Mutations in a minibinder against a Bacillus cytosolic protein

The target was a cytosolic protein from Bacillus: MTLGQKFKRFMSNHTETSDEHLLPELKSHYYNSTNAQVFQALEAMLFGHASYQVTSVSAERGEISANITMPKKAFLVATVISIRPFETAVDFNVTTETALPTDFGYSEKTVFSLYDELDKQLPRIDRS

The starting design was a 73-residue minibinder: DDDEEREELFDKMFRKFKKGESMKEYKEIFKEFLDLLKESFGVSDEEVEDVLDGGSDSIEDFLKELKKELEKQ

In silico complex, binder last:
Amino acid sequence: MTLGQKFKRFMSNHTETSDEHLLPELKSHYYNSTNAQVFQALEAMLFGHASYQVTSVSAERGEISANITMPKKAFLVATVISIRPFETAVDFNVTTETALPTDFGYSEKTVFSLYDELDKQLPRIDRS
Amino acid sequence: DDDEEREELFDKMFRKFKKGESMKEYKEIFKEFLDLLKESFGVSDEEVEDVLDGGSDSIEDFLKELKKELEKQ
């Protein structure tokens, strides 16, 4: 990832993860766990966090939405996708509630924090 | 449109950072960037401060990383 691309990434108000993300730290995390196990861990994490207000839960879609209330308001969508019975990915999509075109890294820091916590709860697979 | 204006603003600021040599200069350029954001997007000082509070650790880390990368040249 070039320095110019890193600068433009920092200057956004939205962060999402994917397998194809240019930044290695924002590529999807995978776990040696079933869809149900990962979804349950994600649900417990989001409901247990004082700064998060879960707004929607759909086990059928593998999706949880939440409002982030502090330090800055944002909206989170978390998605659980199983490739195989014990190979399950989580993706995050965080959008900061602001009229500014940048959140100065807030949404990205939020994604890193969510993955750091989830990696402690679940057996992460290295897909490199 | 608004996306093109945003990209031009970010490209302008990136070029200014590339010419900077110290953390003092980077912080001054960043303050100029905040002023441009307020003018360009019509947001209040309060809105900018609210977003800065959310992203404060990332801003310092970003400026330090940027300086480190530019010192490699």

All structures and binding effects described here were predicted by computation, and none was measured.

1. V51N/L52T was predicted to bind worse than the starting design. In the binder's third helix, Val51 had rested against target Leu100, Asp103 and Phe104, and Leu52 against Phe104. The variant could not be placed reliably on the target, perhaps because polar side chains suited this largely hydrophobic loop poorly.

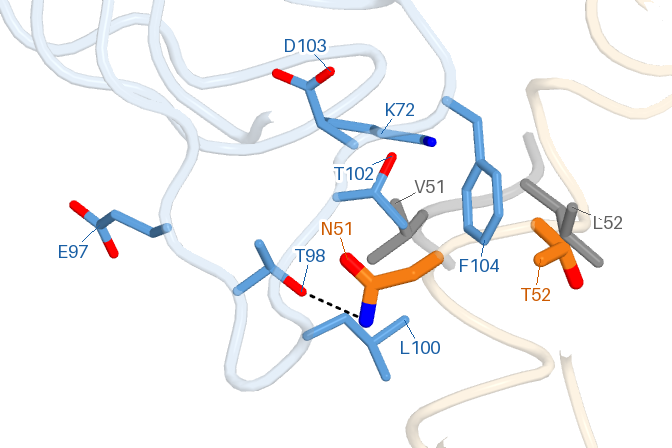
V51N/L52T near target Leu100, Asp103 and Phe104, with old side chains gray, new ones orange and target residues blue. In every panel, a dashed line is a polar contact in that particular model; some don't hold up in repeat predictions, and the text doesn't count them.

2. M23D/L66V ranked far worse than the starting design. Neither binder residue had kept a steady contact with the target, so contacts did not explain the result. An added charge and a shorter side chain may have disturbed the binder's own fold.

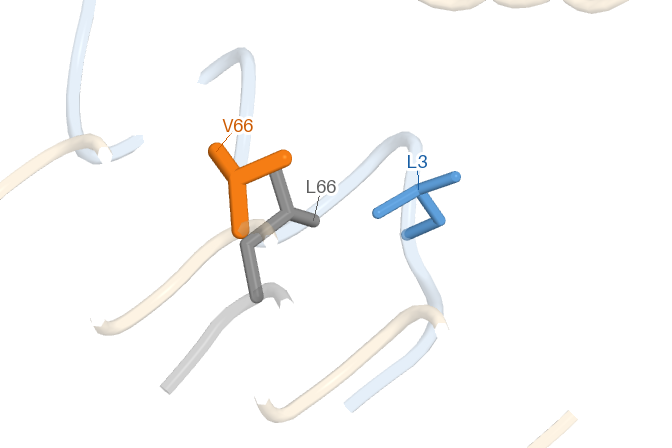
L66V near target Leu3.

3. G55M was predicted to be neutral and was not kept. Binder Gly55 had only grazed the target, whereas methionine reached target Lys72, Asp103 and Tyr106. Binder Val51 and Leu52 lost contact with target Asp103 and Phe104, respectively, possibly cancelling the benefit.

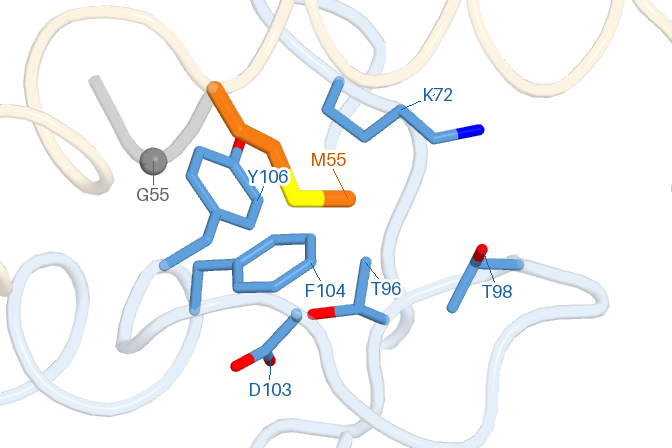
G55M near target Lys72, Asp103 and Tyr106.

4. E7F/E47M/I59L/E65Q brought a large predicted loss relative to the starting design. Binder Glu7 and Glu47 had formed salt bridges with target Lys8 and Lys72, which uncharged replacements could not do, and binder Ile59 had touched target Phe104. No dependable complex emerged, and no single mutation could be blamed.

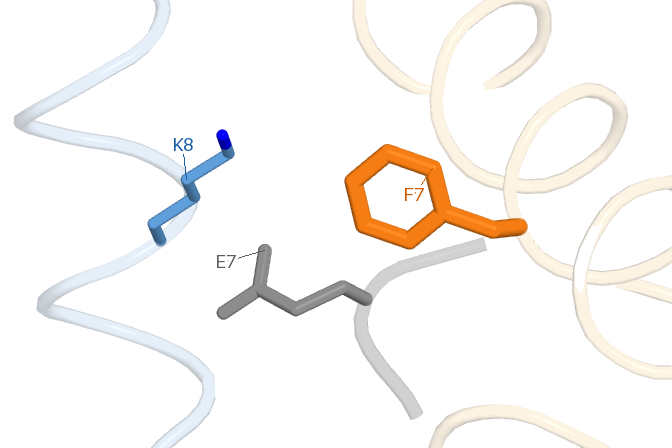
E7F near target Lys8, overlaid on the earlier design's pose.

5. E47A was expected to reduce affinity sharply. Alanine removed the carboxylate that had paired with target Lys72, at a position that had also hydrogen-bonded to target Thr98. The binder's placement became uncertain, suggesting that these polar links helped anchor the starting design.

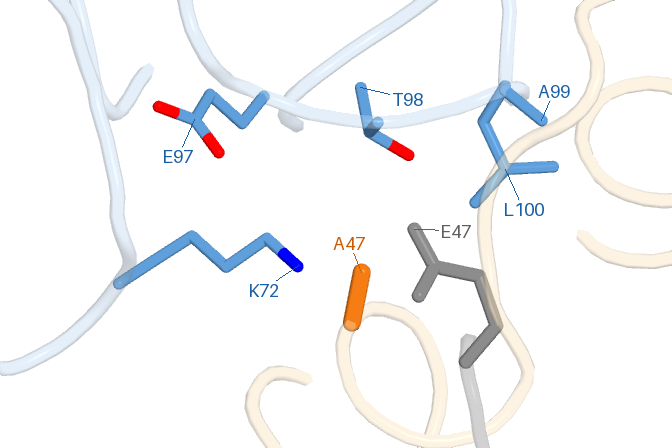
E47A near target Lys72 and Thr98, overlaid on the earlier design's pose.

6. F10M ranked about level with the starting design and was set aside. In the binder's first helix, methionine retained phenylalanine's contacts with target Met11 and Pro101 and added target Phe7, while salt bridges to target Lys8 and Lys109 disappeared elsewhere. A flexible hydrophobic side chain apparently could stand in for the ring.

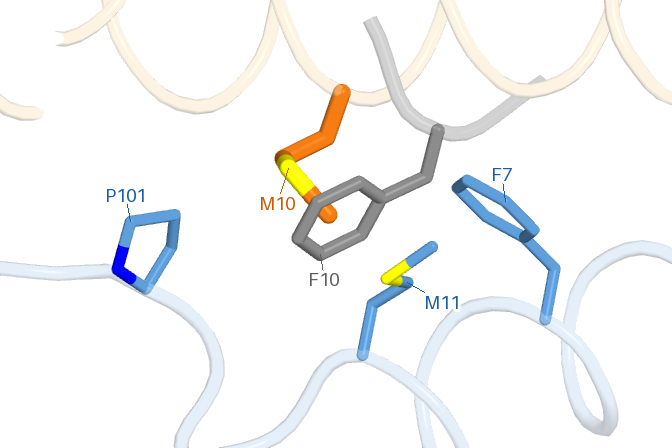
F10M near target Phe7, Met11 and Pro101.

7. M13N/L34K/L37S/S58D was predicted to bind far worse than the starting design. In the binder's second helix, Leu34 and Leu37 had both met target Phe104, with Leu37 also covering target Leu100 and Pro101. Losing this hydrophobic cover plausibly contributed, although the mutations were not separated and the new contacts were uncertain.

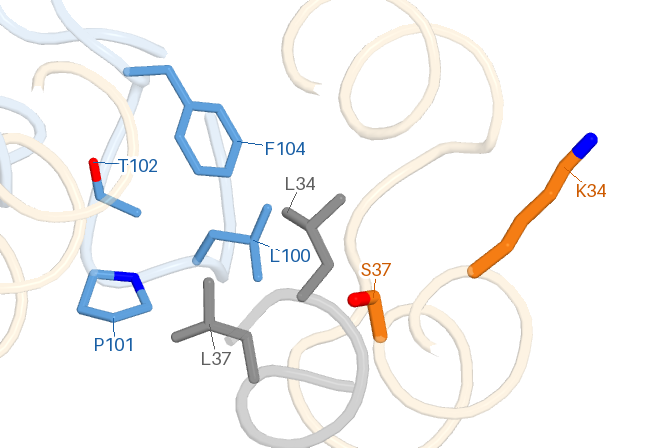
L34K/L37S near target Leu100, Pro101 and Phe104, overlaid on the earlier design's pose.

8. I59F/F62I/L66V/E69D was predicted to be strongly deleterious. Binder Ile59 had contacted target Phe104, binder Phe62 had met target Phe7, Phe10 and Met11, and binder Glu69 had reached target Leu3. Reshaping so much of the third helix may have spoiled the fit, which could no longer be modelled reliably.

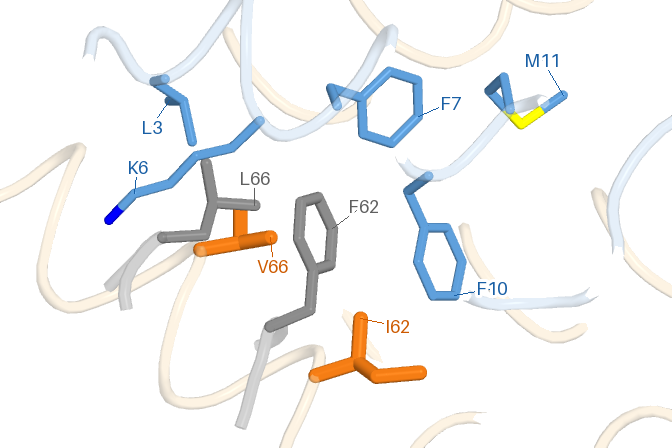
F62I/L66V near target Leu3, Phe7, Phe10 and Met11.

9. G55K ranked far worse than the starting design. Glycine had brushed target Asp103, Phe104 and Tyr106, and the variant found no convincing position. Since the similarly long methionine had been tolerated, charge seemed a likelier cause than length.

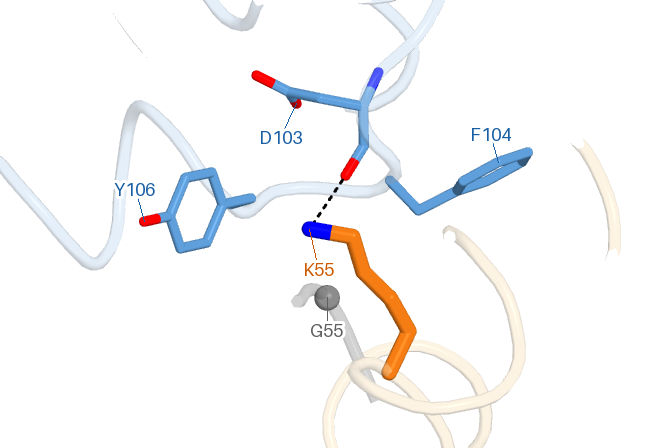
G55K near target Asp103, Phe104 and Tyr106.

10. F33H/E47Q gave a large predicted loss. Binder Phe33 had lain against target Met11 and Thr102, where histidine offered a more polar ring, and glutamine lacked the charge to pair with target Lys72. Either change might have accounted for the poorly defined complex.

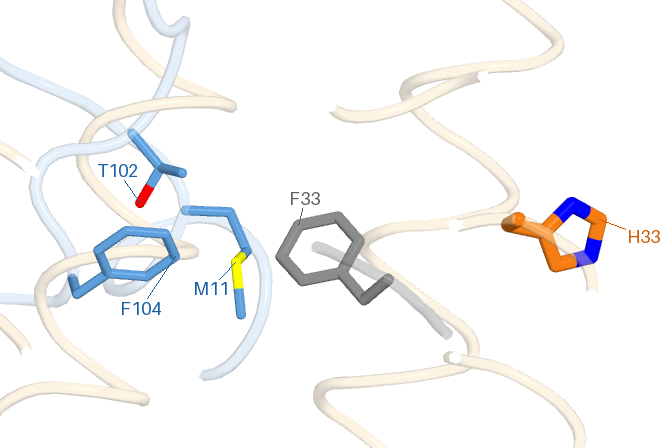
F33H near target Met11, Thr102 and Phe104, overlaid on the earlier design's pose.

11. F14Y/F30I/V51Q/F62W was expected to reduce affinity greatly. Binder Phe14 had covered target Leu3, Gly4 and Phe7, binder Phe62 had faced the same helix, and binder Phe30 and Val51 had flanked target Phe104. With both hydrophobic patches altered and no trustworthy structure, the cause remained unresolved.

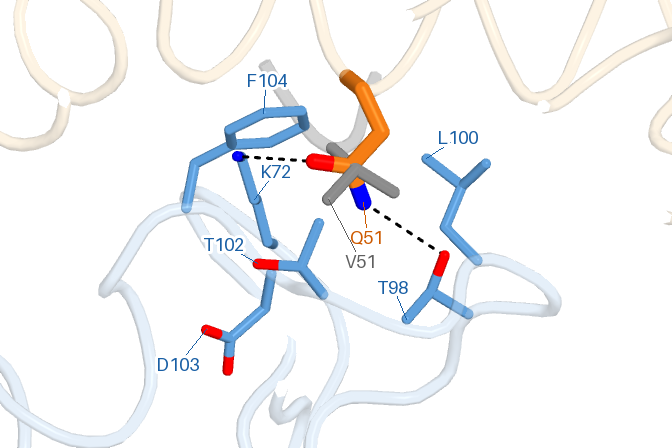
V51Q near target Leu100, Asp103 and Phe104.

12. M23L/Y26R/E47A/G55S was predicted to bind far worse than the starting design. Of the original binder residues, only Glu47 had engaged the target firmly, through its Lys72 and Thr98. E47A alone had already given a large predicted loss, so this variant revealed little about the other mutations.

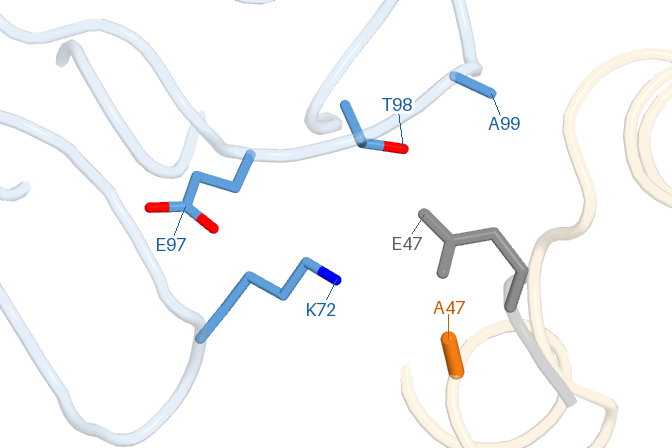
E47A near target Lys72 and Thr98, overlaid on the earlier design's pose.

13. F62I ranked worse than the starting design. The binder's phenylalanine had spanned target Phe7, Phe10 and Met11, but isoleucine reached only Phe10 of that group. Hydrophobicity alone seemed insufficient here, as the patch apparently favored the reach of a broad ring.

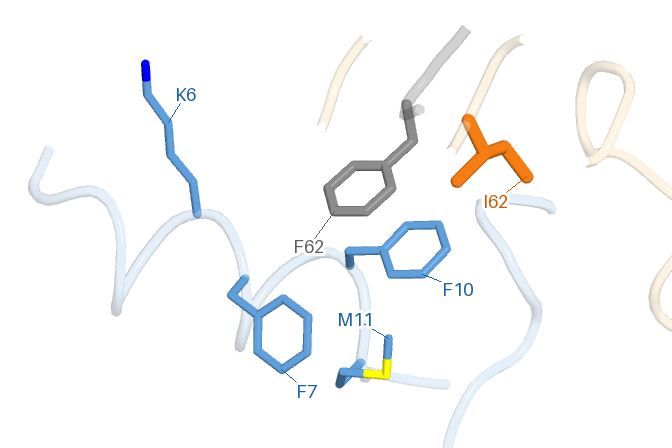
F62I near target Phe7, Phe10 and Met11.

14. E7D/L34V/E47Q/V48W was predicted to be highly deleterious. It shortened the binder side chains facing target Lys8 and Phe104, neutralized the partner of target Lys72, and put a bulky tryptophan where valine had met target Leu100. Any of these could have contributed, and the new arrangement was uncertain.

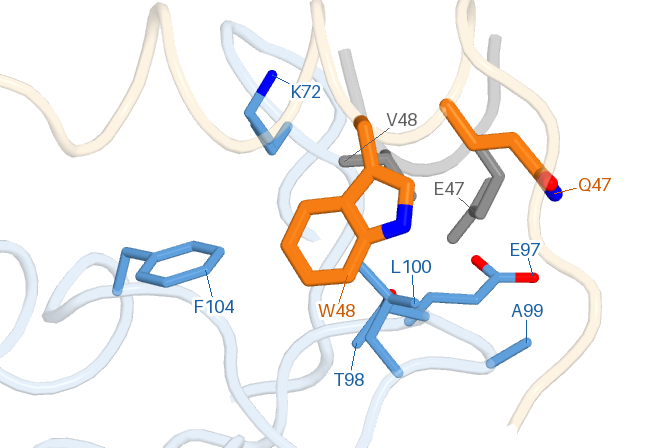
E47Q/V48W near target Lys72, Thr98 and Leu100.

15. F30S produced a large predicted loss on its own. Binder Phe30 had leaned against target Phe104, and with serine no reliable complex formed in the model. The small polar side chain probably left a gap beside that ring, and may also have loosened the binder's core.

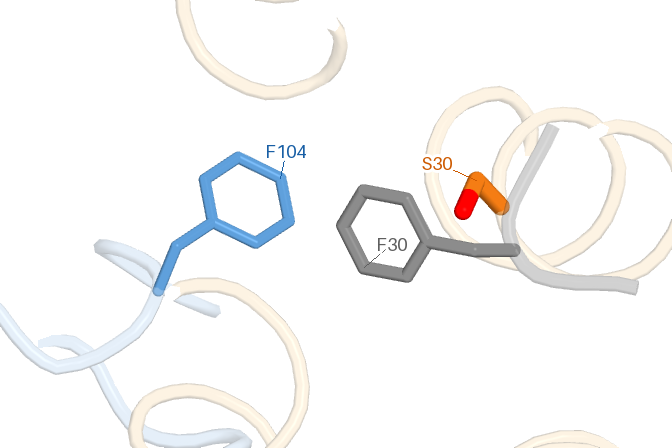
F30S near target Phe104, overlaid on the earlier design's pose.

16. L63F was predicted to bind better than the starting design and became the best design so far. Neither side chain at this third-helix position touched the target steadily. Elsewhere, binder Phe33 gained target Phe7 and Phe104, binder Asp50 gained target Lys72, and binder Leu70 lost target Leu3. The effect was presumably indirect, with the larger ring adjusting how the binder's helices sat together.

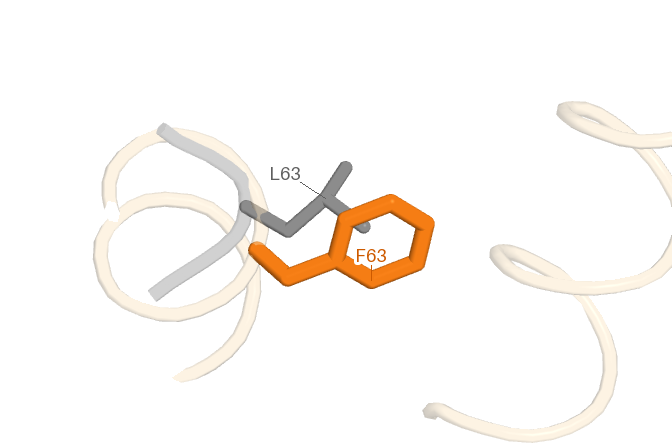
L63F, with no target residue close enough to be drawn.

17. F10Y/G55S brought a predicted gain over the L63F design, and both mutations were carried forward. Binder Tyr10 gave up target Pro101 and Thr102 but stayed against target Met11 and hydrogen-bonded to its backbone. Binder Ser55, unlike the glancing glycine, bonded to the backbone of target Asp103 and rested on target Phe104. The new hydroxyl groups may have outweighed the loss of binder Glu47's links to target Lys72 and Thr98, though neither mutation was tested alone.

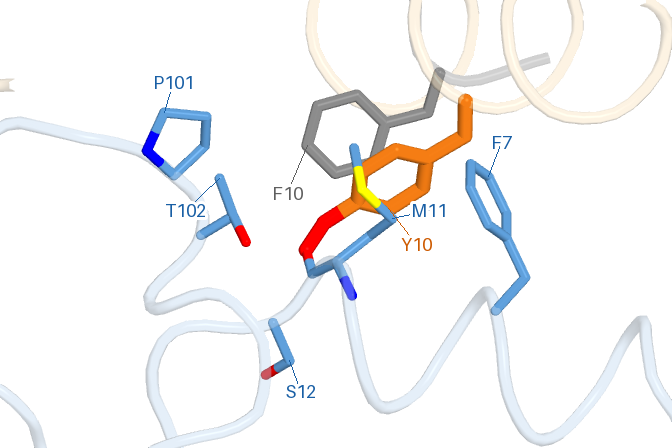
F10Y near target Met11, Pro101 and Thr102.

18. I29A/S55V ranked far worse than the best design so far and was dropped. Valine touched target Lys72, Phe104 and Tyr106 but lost serine's hydrogen bond to target Asp103. That loss, or valine's branched shape, might have been responsible. Binder position 29 had no steady target contact before or after, but alanine there could have weakened the fold.

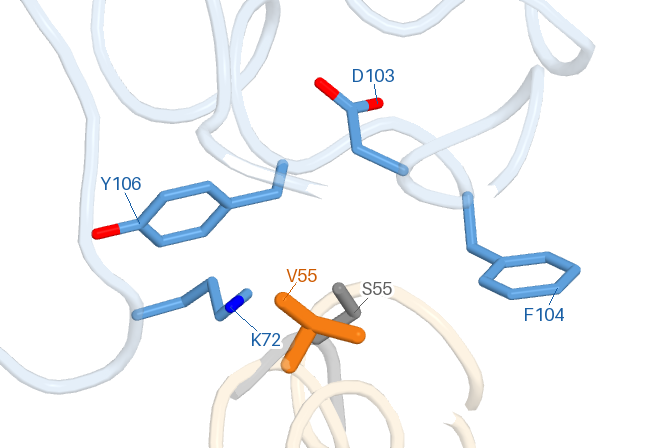
S55V near target Lys72, Asp103, Phe104 and Tyr106.

19. E5K/M13F/R15K/F17L was expected to enhance affinity over the best design so far and was kept. In the binder's first helix, Met13 had only skimmed target Phe7, whereas Phe13 settled against target Phe7 and Met11. Binder Leu17 preserved the contact with target Phe7, and positions 5 and 15 still made no steady contact. The new ring was a plausible contributor, but no variant isolated it.

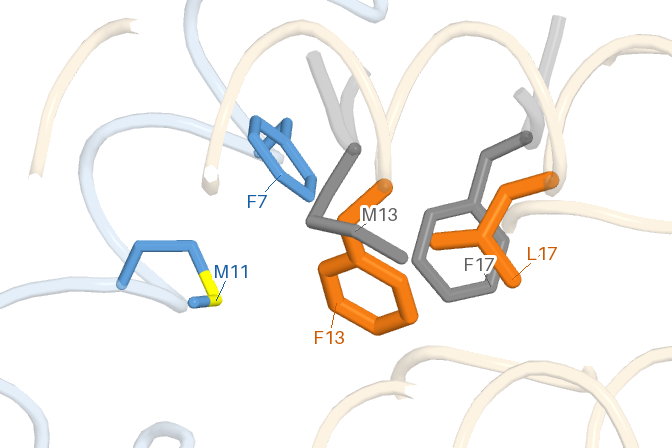
M13F/F17L near target Phe7 and Met11.

The best design overall carried E5K/F10Y/M13F/R15K/F17L/G55S/L63F and was predicted to bind far better than the start, with a confidently modelled interface: DDDEKREELYDKFFKKLKKGESMKEYKEIFKEFLDLLKESFGVSDEEVEDVLDGSSDSIEDFFKELKKELEKQ

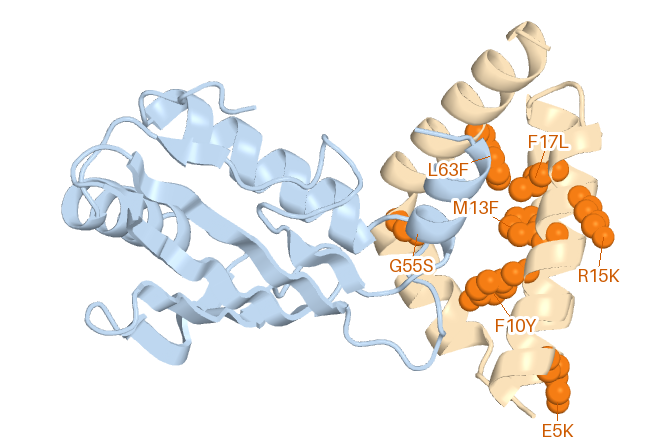
The final complex, with the target pale blue, the binder pale orange and side chains that differ from the start as orange spheres.

The predictions favored hydrophobic cover over two patches of this target. Its helix bearing Leu3, Phe7, Phe10 and Met11 was met by the binder's aromatic Tyr10, Phe13, Phe14, Phe33 and Phe62, together with Leu17 and Leu66. Its loop bearing Leu100, Pro101 and Phe104 was enclosed by binder Phe30, Leu34, Leu37, Phe41, Val48, Val51, Leu52 and Ile59. Single mutations supported the rings at binder positions 30 and 62, and at 63 away from the interface.

Around these patches, the predictions favored hydroxyl-bearing residues at binder positions 10 and 55, introduced together, although only Tyr10 retained its backbone hydrogen bond in the final model. Acidic side chains suited the target's lysines, with binder Asp50, Asp61 and Glu65 pairing with target Lys72, Lys109 and Lys6, respectively. The predictions disfavored polar replacements in the hydrophobic face, isoleucine at binder position 62 and lysine at 55. Replacing binder Glu47 was also disfavored in the starting design, even though its salt bridge later disappeared.